Reshaping a minibinder against an RNase A-like domain

The starting design is an 88-residue minibinder that meets its target, an RNase A-like domain-containing protein from Cyanophyceae, with its second helix, its third helix and the acidic loop between them. All structures and effects on binding here are computed predictions, and none has been measured.

Target sequence: MSNSSPLVPGGGLTSHEQAGGHTLAKHVALTEAELANRLANDPKPMITSTFCDRSTAETTISEAIQANELLISAWLSKNPTQALRIRYNFSSPIGISLARSATNTLPANRVSVVLKPDANSPLGYYILTAYPEP

Starting binder: QFRFSRRSRRRNARMFRRYKREVAAKLRALRGSGVSADDLYDIVIYLAIRVAREDGYDDDDDDDELLAFYLYMIRYARRQVRRFLAAQ

Co-folded model of the target and the binder:
């Protein structure tokens, strides 16, 4: 049985965005043209990516967090100052990526989630960013 | 900045050795397959992303030295693709 509500823990991605995250702004429901524009306007990233839609982002990030519950708990128990990255693989695409210099996007089946410690959060963290990766 | 650390230099060397191996293996597997030049270029580019992530590269960590090394790796691979195509 799925543990997921349709939203990630802590009130969904909107709440994490309010805490300082940028998943919705940078990585949700972008078009291929928007991904290409990001690469054209920012020389630093090697790759850009987007979840297919908000629902996919909420569901897949929730599954990644659930699958990594023990790792997250251990990280928090050390009163960390550094972020934690977790990952989770899916059997089908959850979004697309566009690498710098590539002609075509590539479907992405893995989610990467970066958690920042936040003593003011009941969770002890907020989601700084999350994105699909090939 | 990790650009001065032994970890960074060791990571770059490991990354490139793996990348060269992966590119060679992928091109051997595609010999005679009819895959287009554009698709071959994309294949080696996305291999570079995968290899970088295995050695700790992070898509949202805008690290200028890693970006420069990534571009160096794909330039190498594009040369290998051109040689591969010329030999077909």
């Amino acid at each position: 049985m799925s543990n997921s509500s349709p939203l990630v823990p802590g009130g969904g991605l909107t709440s994490h965005e309010q805490a300082g995250g940028h998943t919705l702004a940078k990585h949700v429901a972008l078009t291929e043209a928007e991904l290409a524009n990001r690469l054209a306007n920012d020389p630093k990233p090697m790759i850009t990516s987007t979840f297919c839609d908000r629902s996919t982002a909420e569901t897949t990030i929730s599954e990644a967090i659930q699958a990594n519950e023990l790792l997250i708990s251990a990280w928090l128990s050390k009163n960390p100052t550094q972020a934690l990255r977790i990952r989770y693989n899916f059997s089908s695409p959850i979004g697309i990526s566009l690498a710098r210099s590539a002609t075509n996007t590539l479907p992405a089946n893995r989610v990467s989630v970066v958690l920042k410690p936040d003593a003011n959060s009941p969770l002890g963290y907020y989601i700084l960013t999350a994105y699909p990766e090939p | 900045q990790f650009r001065f650390s032994r970890r960074s230099r060791r990571r770059n060397a490991r990354m490139f050795r793996r990348y060269k191996r992966e590119v060679a293996a992928k091109l051997r597997a595609l010999r005679g397959s009819g895959v287009s030049a554009d698709d071959l270029y994309d294949i080696v580019i996305y291999l570079a992303i995968r290899v970088a992530r295995e050695d700790g590269y992070d898509d949202d960590d805008d690290d200028d030295e890693l970006l420069a090394f990534y571009l160096y790796m794909i330039r190498y691979a594009r040369r290998q693709v051109r040689r591969f195509l010329a030999a077909q």

On the second helix, Asp42, Ile45, Tyr46 and Ile49 lie against target strands and the loop from Arg100 to Asn104. The acidic loop reaches target His27, Arg85 and Tyr131, while the third helix covers target Lys44 and Met46. Every mutation is in the binder, and each candidate is compared with the parent sequence, the best design so far.

Problem. What happens on changing aspartate 42 to threonine and aspartate 62 to proline?

Solution. The modelled interface deteriorates sharply. Asp42 hydrogen-bonds to target Thr103 and Asn104, whereas threonine only rests against target Leu106. Pro62 keeps the contact with target Lys44. The lost bonds are a likely cause, though proline may contribute.

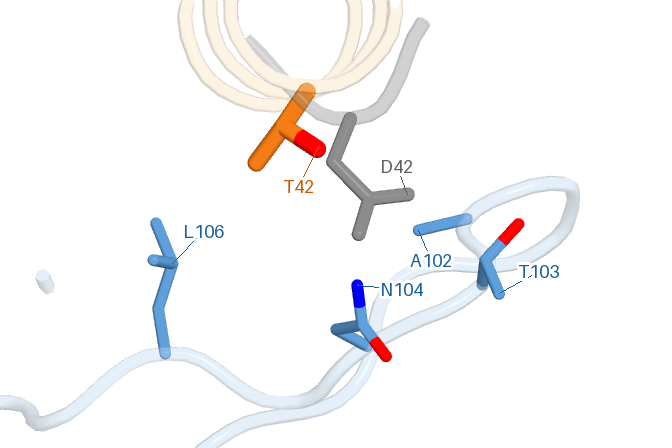
Aspartate 42 to threonine near target Ala102, Thr103, Asn104 and Leu106, with the old side chain gray, the new one orange and target residues blue. Dashes in these pictures mark polar contacts in a single prediction; the description keeps to bonds found in a majority of the models.

Problem. How does aspartate 60 to glutamate fare alongside isoleucine 74 to valine?

Solution. The pair is predicted to be harmless, without gain. Glu60 gives up the aspartate's hydrogen bonds to target His27 and Thr129, and Val74 loses a faint contact with target Arg100. Neither loss seems costly.

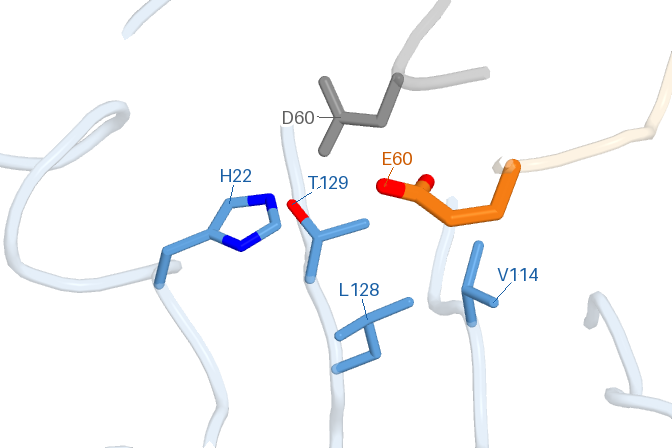
Aspartate 60 to glutamate near target His22, Leu128 and Thr129, with the old binder overlaid on the new pose.

Problem. What does tyrosine 46 to tryptophan do?

Solution. It is predicted to be very harmful. Tryptophan touches target Ile47, Leu98 and Pro134, among others, but loses the tyrosine's hydrogen bonds to the backbone of target Ser97, Ala99 and Asn104. A larger ring apparently cannot replace a well-placed hydroxyl.

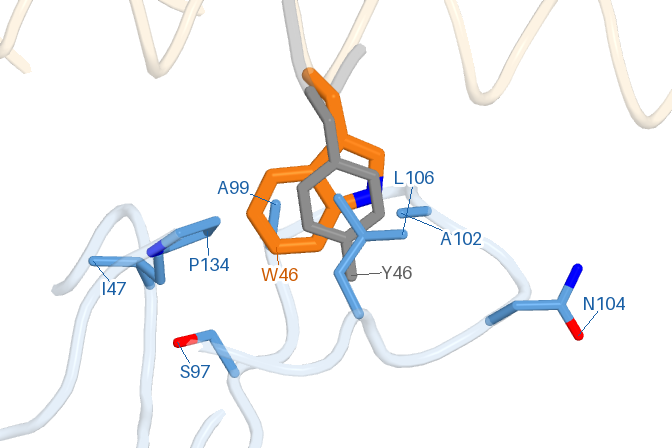
Tyrosine 46 to tryptophan among target Ser97, Ala99, Asn104 and Leu106.

Problem. What follows from alanine 52 to methionine with leucine 67 to valine?

Solution. The modelled interface improves, and this becomes the parent sequence. Ala52 has no steady partner, but methionine reaches target Met46. Val67 retains target Lys44 and also meets that methionine. Burying its nonpolar side chain plausibly helps, though the credit cannot be divided.

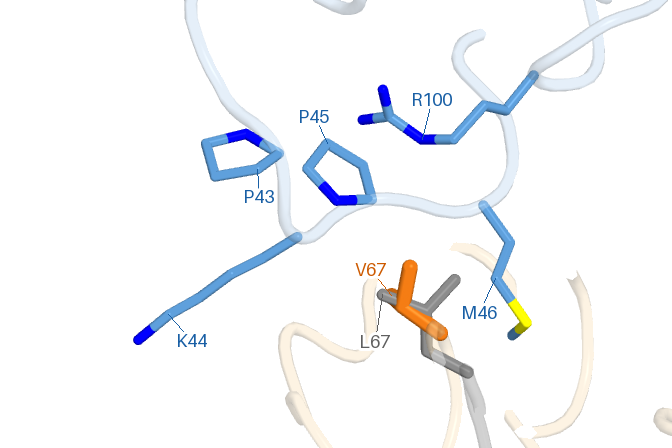
Leucine 67 to valine beside target Lys44 and Met46.

Problem. What about tyrosine 46 to arginine with aspartate 60 to glutamate?

Solution. This candidate is predicted to be far worse. It finds no reliable placement, so its contacts cannot be interpreted. Losing the tyrosine's ring and hydrogen bonds is a reasonable suspicion.

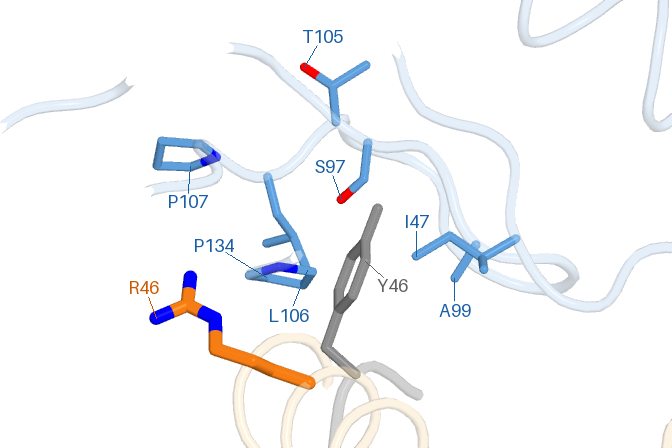
Tyrosine 46 to arginine near target Ser97, Ala99 and Leu106.

Problem. And aspartate 42 to methionine with aspartate 60 to glutamate?

Solution. Again the modelled interface deteriorates greatly. Met42 touches target Ala102, Asn104 and Leu106 without the aspartate's hydrogen bonds, while Glu60 meets target Thr129. The binder shifts, and its Tyr46 loses bonds to target Ser97 and Ala99, suggesting that Asp42 helps position the helix.

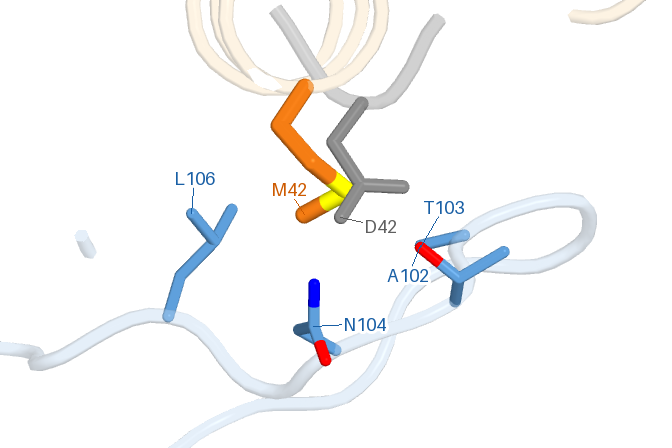
Aspartate 42 to methionine beside target Ala102, Thr103, Asn104 and Leu106.

Problem. What does aspartate 60 to glutamate do alone?

Solution. The modelled interface holds level. In this parent sequence Asp60 only grazes target Thr129 and Tyr131; the longer glutamate settles against both and hydrogen-bonds to target His27, without evident benefit. This points to positions 46 and 42 as the trouble in the previous two candidates.

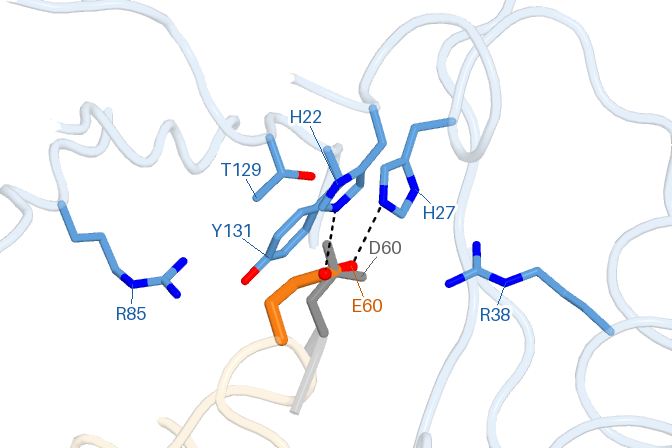
Aspartate 60 to glutamate near target His27, Thr129 and Tyr131.

Problem. What comes of aspartate 64 to asparagine with leucine 66 to phenylalanine?

Solution. Together they are predicted to be harmless but no help. Asn64 lies against target Lys44 as the aspartate does, and Phe66 firms up a slight contact with target Met46. Neither that charge nor added bulk appears decisive.

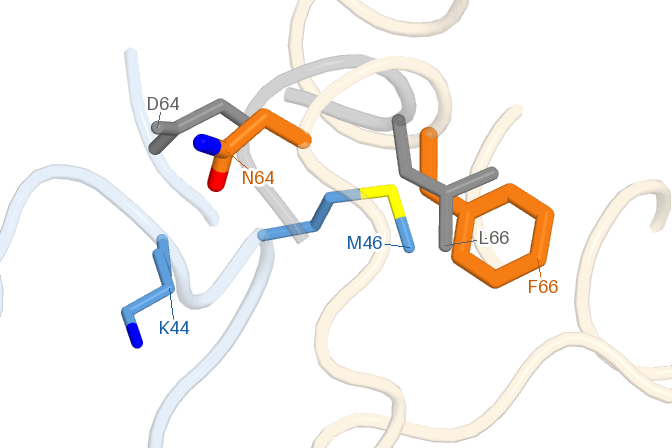
Aspartate 64 to asparagine and leucine 66 to phenylalanine beside target Lys44 and Met46.

Problem. Suppose aspartate 60 to glutamate comes with leucine 66 to alanine?

Solution. The combination is predicted to be helpful, and both mutations enter the parent sequence. Glu60 hydrogen-bonds to target His22, His27 and Thr129, and binder Asp61 gains a salt bridge to target Arg38. Ala66, like the leucine, only brushes target Met46. Since glutamate alone is neutral, the smaller residue may let the loop settle differently.

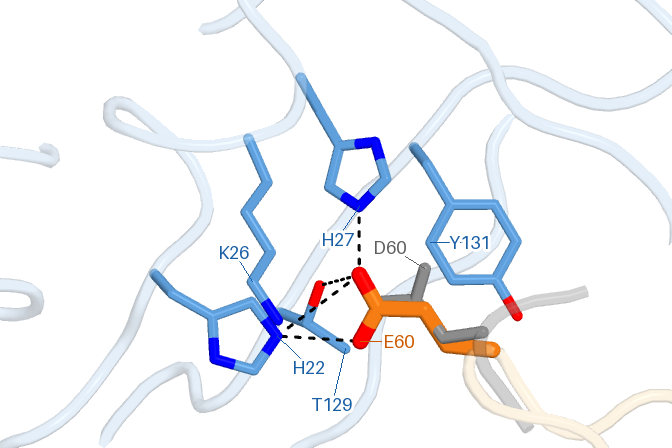
Aspartate 60 to glutamate among target His22, His27, Thr129 and Tyr131.

Problem. How does tyrosine 46 to arginine fare by itself?

Solution. It is predicted to do severe harm. Arginine bonds to the backbone of target Pro107 and touches target Pro134, abandoning the tyrosine's partners. Binder Asp42 also loses hold of target Ala102 and Thr103, so the two binder residues seem to support each other.

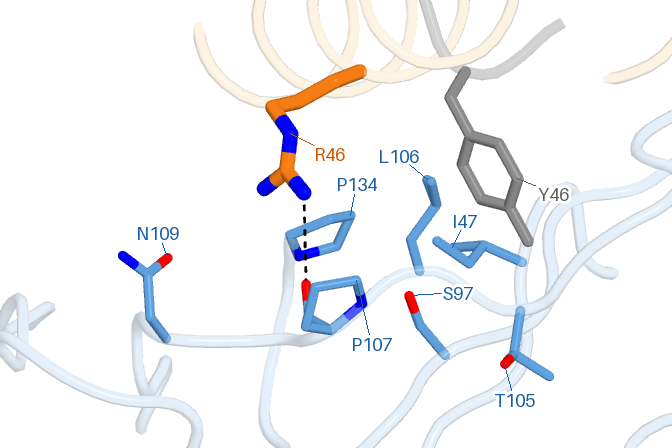
Tyrosine 46 to arginine near target Ser97, Leu106, Pro107 and Pro134.

Problem. What is the effect of arginine 53 to glutamate with alanine 66 to methionine?

Solution. The modelled interface deteriorates. Arg53 only skims target Met46 and Ile47; glutamate forms a salt bridge with target Arg110 but approaches the like-charged target Glu133. Met66 remains marginal, and binder Glu60 loses its bond to target His27. Repulsion or a disturbed loop could be responsible.

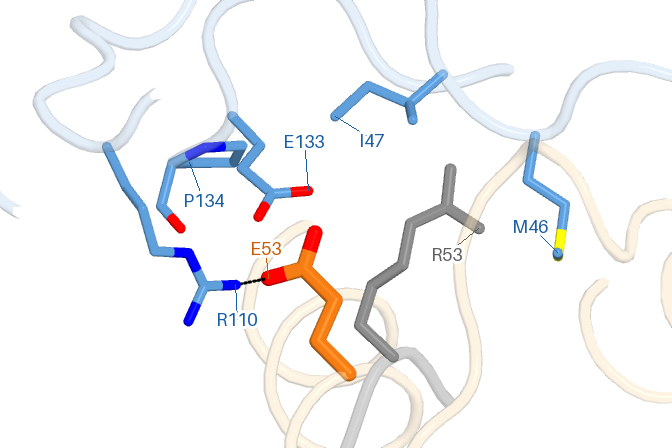
Arginine 53 to glutamate near target Arg110 and Glu133.

Problem. Does isoleucine 45 to threonine matter?

Solution. The mutation is predicted to be harmless. Threonine keeps the contact with target Ala102 and drops the one with target Ser101. A smaller, more polar branched side chain seems sufficient here.

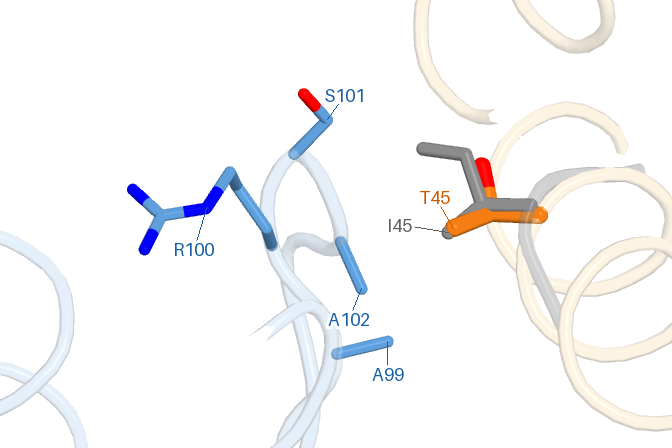
Isoleucine 45 to threonine beside target Ser101 and Ala102.

Problem. What about isoleucine 45 to alanine with tyrosine 46 to glutamate?

Solution. A steep deterioration of the modelled interface follows. Ala45 leaves target Ser101 and Ala102, and Glu46 touches target Leu106 and Pro134 without the tyrosine's hydrogen bonds. A carboxylate cannot donate to backbone carbonyls as a hydroxyl can, which may explain the damage, although alanine could share the blame.

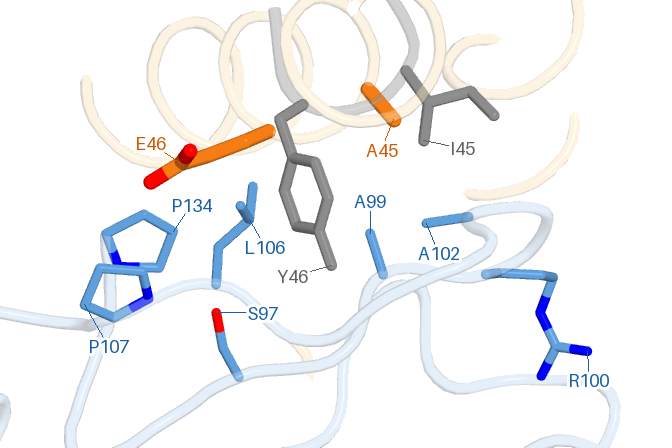
Tyrosine 46 to glutamate and isoleucine 45 to alanine near target Ser97, Ala99, Ala102 and Leu106.

Problem. What does aspartate 42 to serine do?

Solution. It is predicted to be harmful. Serine makes no lasting target contact, forfeiting the bonds to target Thr103 and Asn104. Like threonine and methionine, it lacks the carboxylate that seems to suit this loop's hydrogen-bond donors.

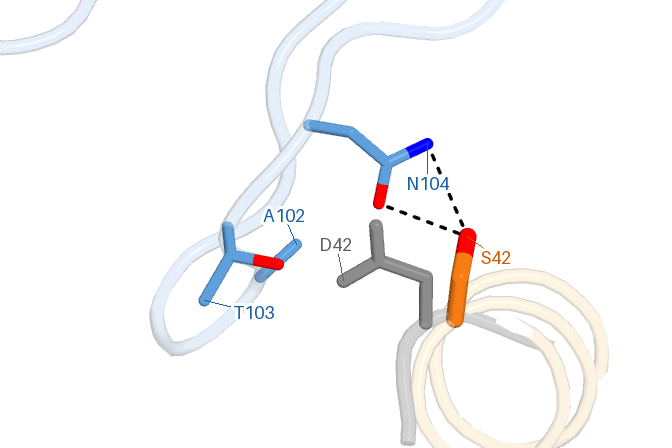
Aspartate 42 to serine beside target Ala102, Thr103 and Asn104.

Problem. And aspartate 38 to glutamine?

Solution. The modelled interface is essentially unchanged. Glutamine makes fuller contact with target Thr103 than the aspartate does, but this peripheral touch appears to count for little.

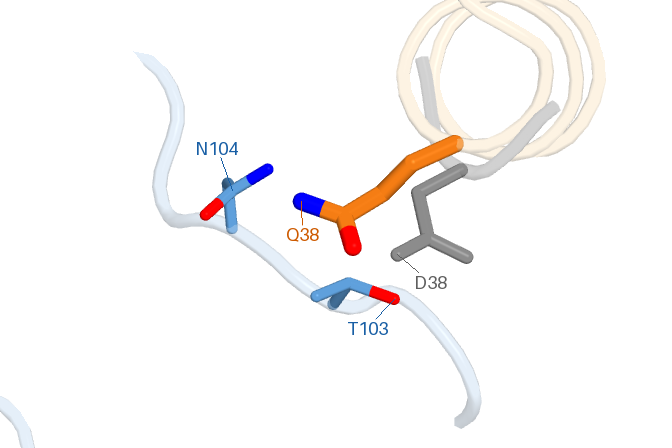
Aspartate 38 to glutamine near target Thr103 and Asn104.

Problem. What happens with aspartate 59 to leucine?

Solution. The modelled interface improves, and Leu59 joins the parent sequence. The aspartate only grazes target Arg85. Leucine nestles against target Ile47 and Glu133, while its backbone hydrogen-bonds to that of target Met46 and Ile47. Nonpolar contact and backbone pairing apparently outweigh several polar contacts lost by binder Asp58.

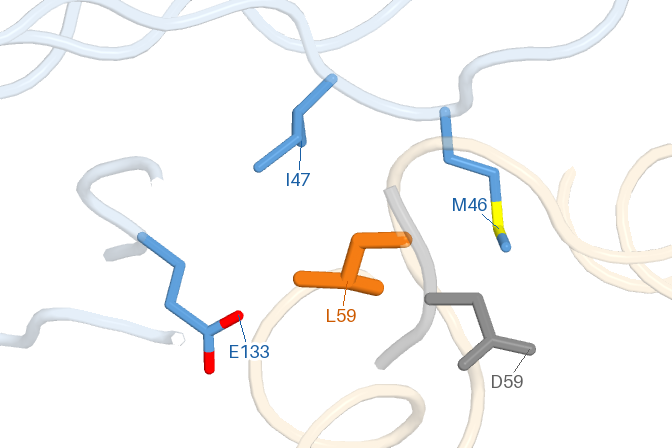
Aspartate 59 to leucine near target Met46, Ile47 and Glu133, with the old binder overlaid on the new pose.

Problem. What results from leucine 59 to alanine with valine 67 to lysine?

Solution. The pair is predicted to be very harmful. Ala59 still touches target Ile47 but loses the backbone bond to it and the contact with target Glu133. Lys67 trades target Lys44 for target Met46 and a bond to the backbone of target Pro43. Thinner packing or a new positive charge near the target lysine could be at fault.

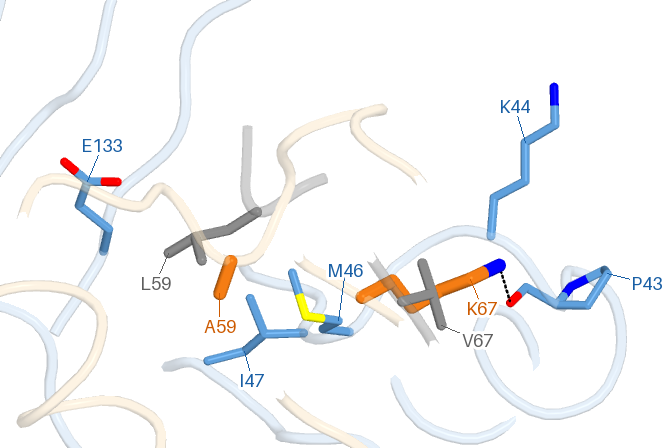
Leucine 59 to alanine and valine 67 to lysine near target Pro43, Lys44, Met46 and Ile47.

Problem. How do aspartate 42 to methionine and tyrosine 46 to arginine behave together?

Solution. The modelled interface deteriorates badly. Met42 touches target Ala102, Asn104 and Leu106, and Arg46 hardly reaches that leucine. Both original sets of hydrogen bonds vanish, and neither replacement compensates for the other.

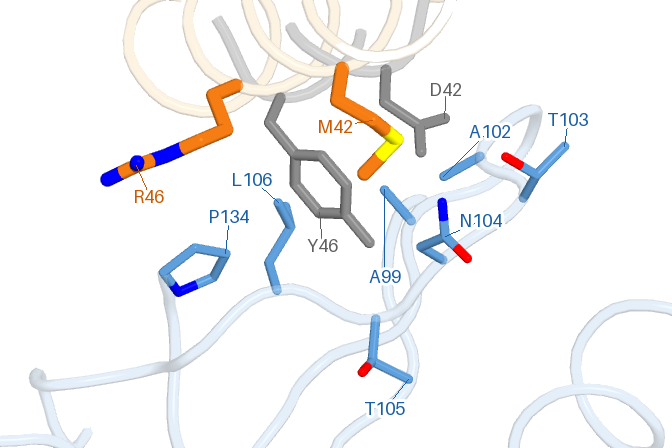
Tyrosine 46 to arginine and aspartate 42 to methionine near target Ala99, Thr103, Asn104 and Leu106.

The best design carries Met52, Leu59, Glu60, Ala66 and Val67. Its modelled interface is confident and far better than that of the start.

Final binder: QFRFSRRSRRRNARMFRRYKREVAAKLRALRGSGVSADDLYDIVIYLAIRVMREDGYDLEDDDDEAVAFYLYMIRYARRQVRRFLAAQ

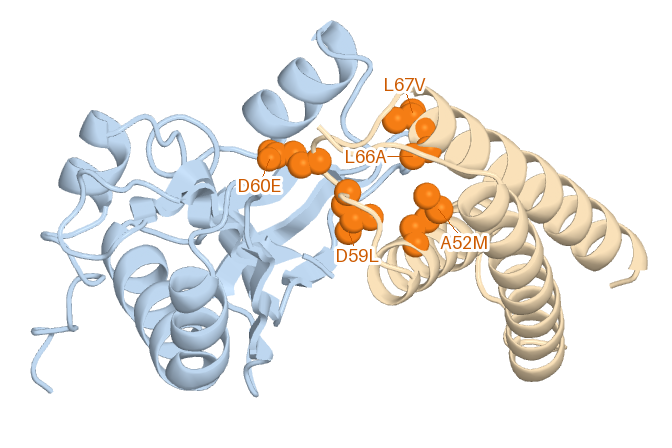
The final complex, with the target pale blue, the binder pale orange and side chains that differ from the start as orange spheres.

The predictions favor, above all, a binder with aspartate at 42, bonding to target Thr103 and Asn104, and tyrosine at 46, bonding to the backbone of target Ser97, Ala99 and Asn104. Every candidate replacing either fares worse. They also favor nonpolar side chains around target Met46 and Ile47: leucine at binder position 59, the retained Ile49 and Tyr70, and Met52 with Val67 as a pair. Binder Glu60 helps when accompanied by Ala66, and Arg53 ends in a salt bridge with target Glu133.

Binder positions 38, 45 and 64 seem to tolerate modest substitutions. The predictions argue against trading the anchoring hydrogen bonds for bulk or a different charge and, less certainly because each came with another mutation, against an acid at binder position 53, alanine at 59 or lysine at 67.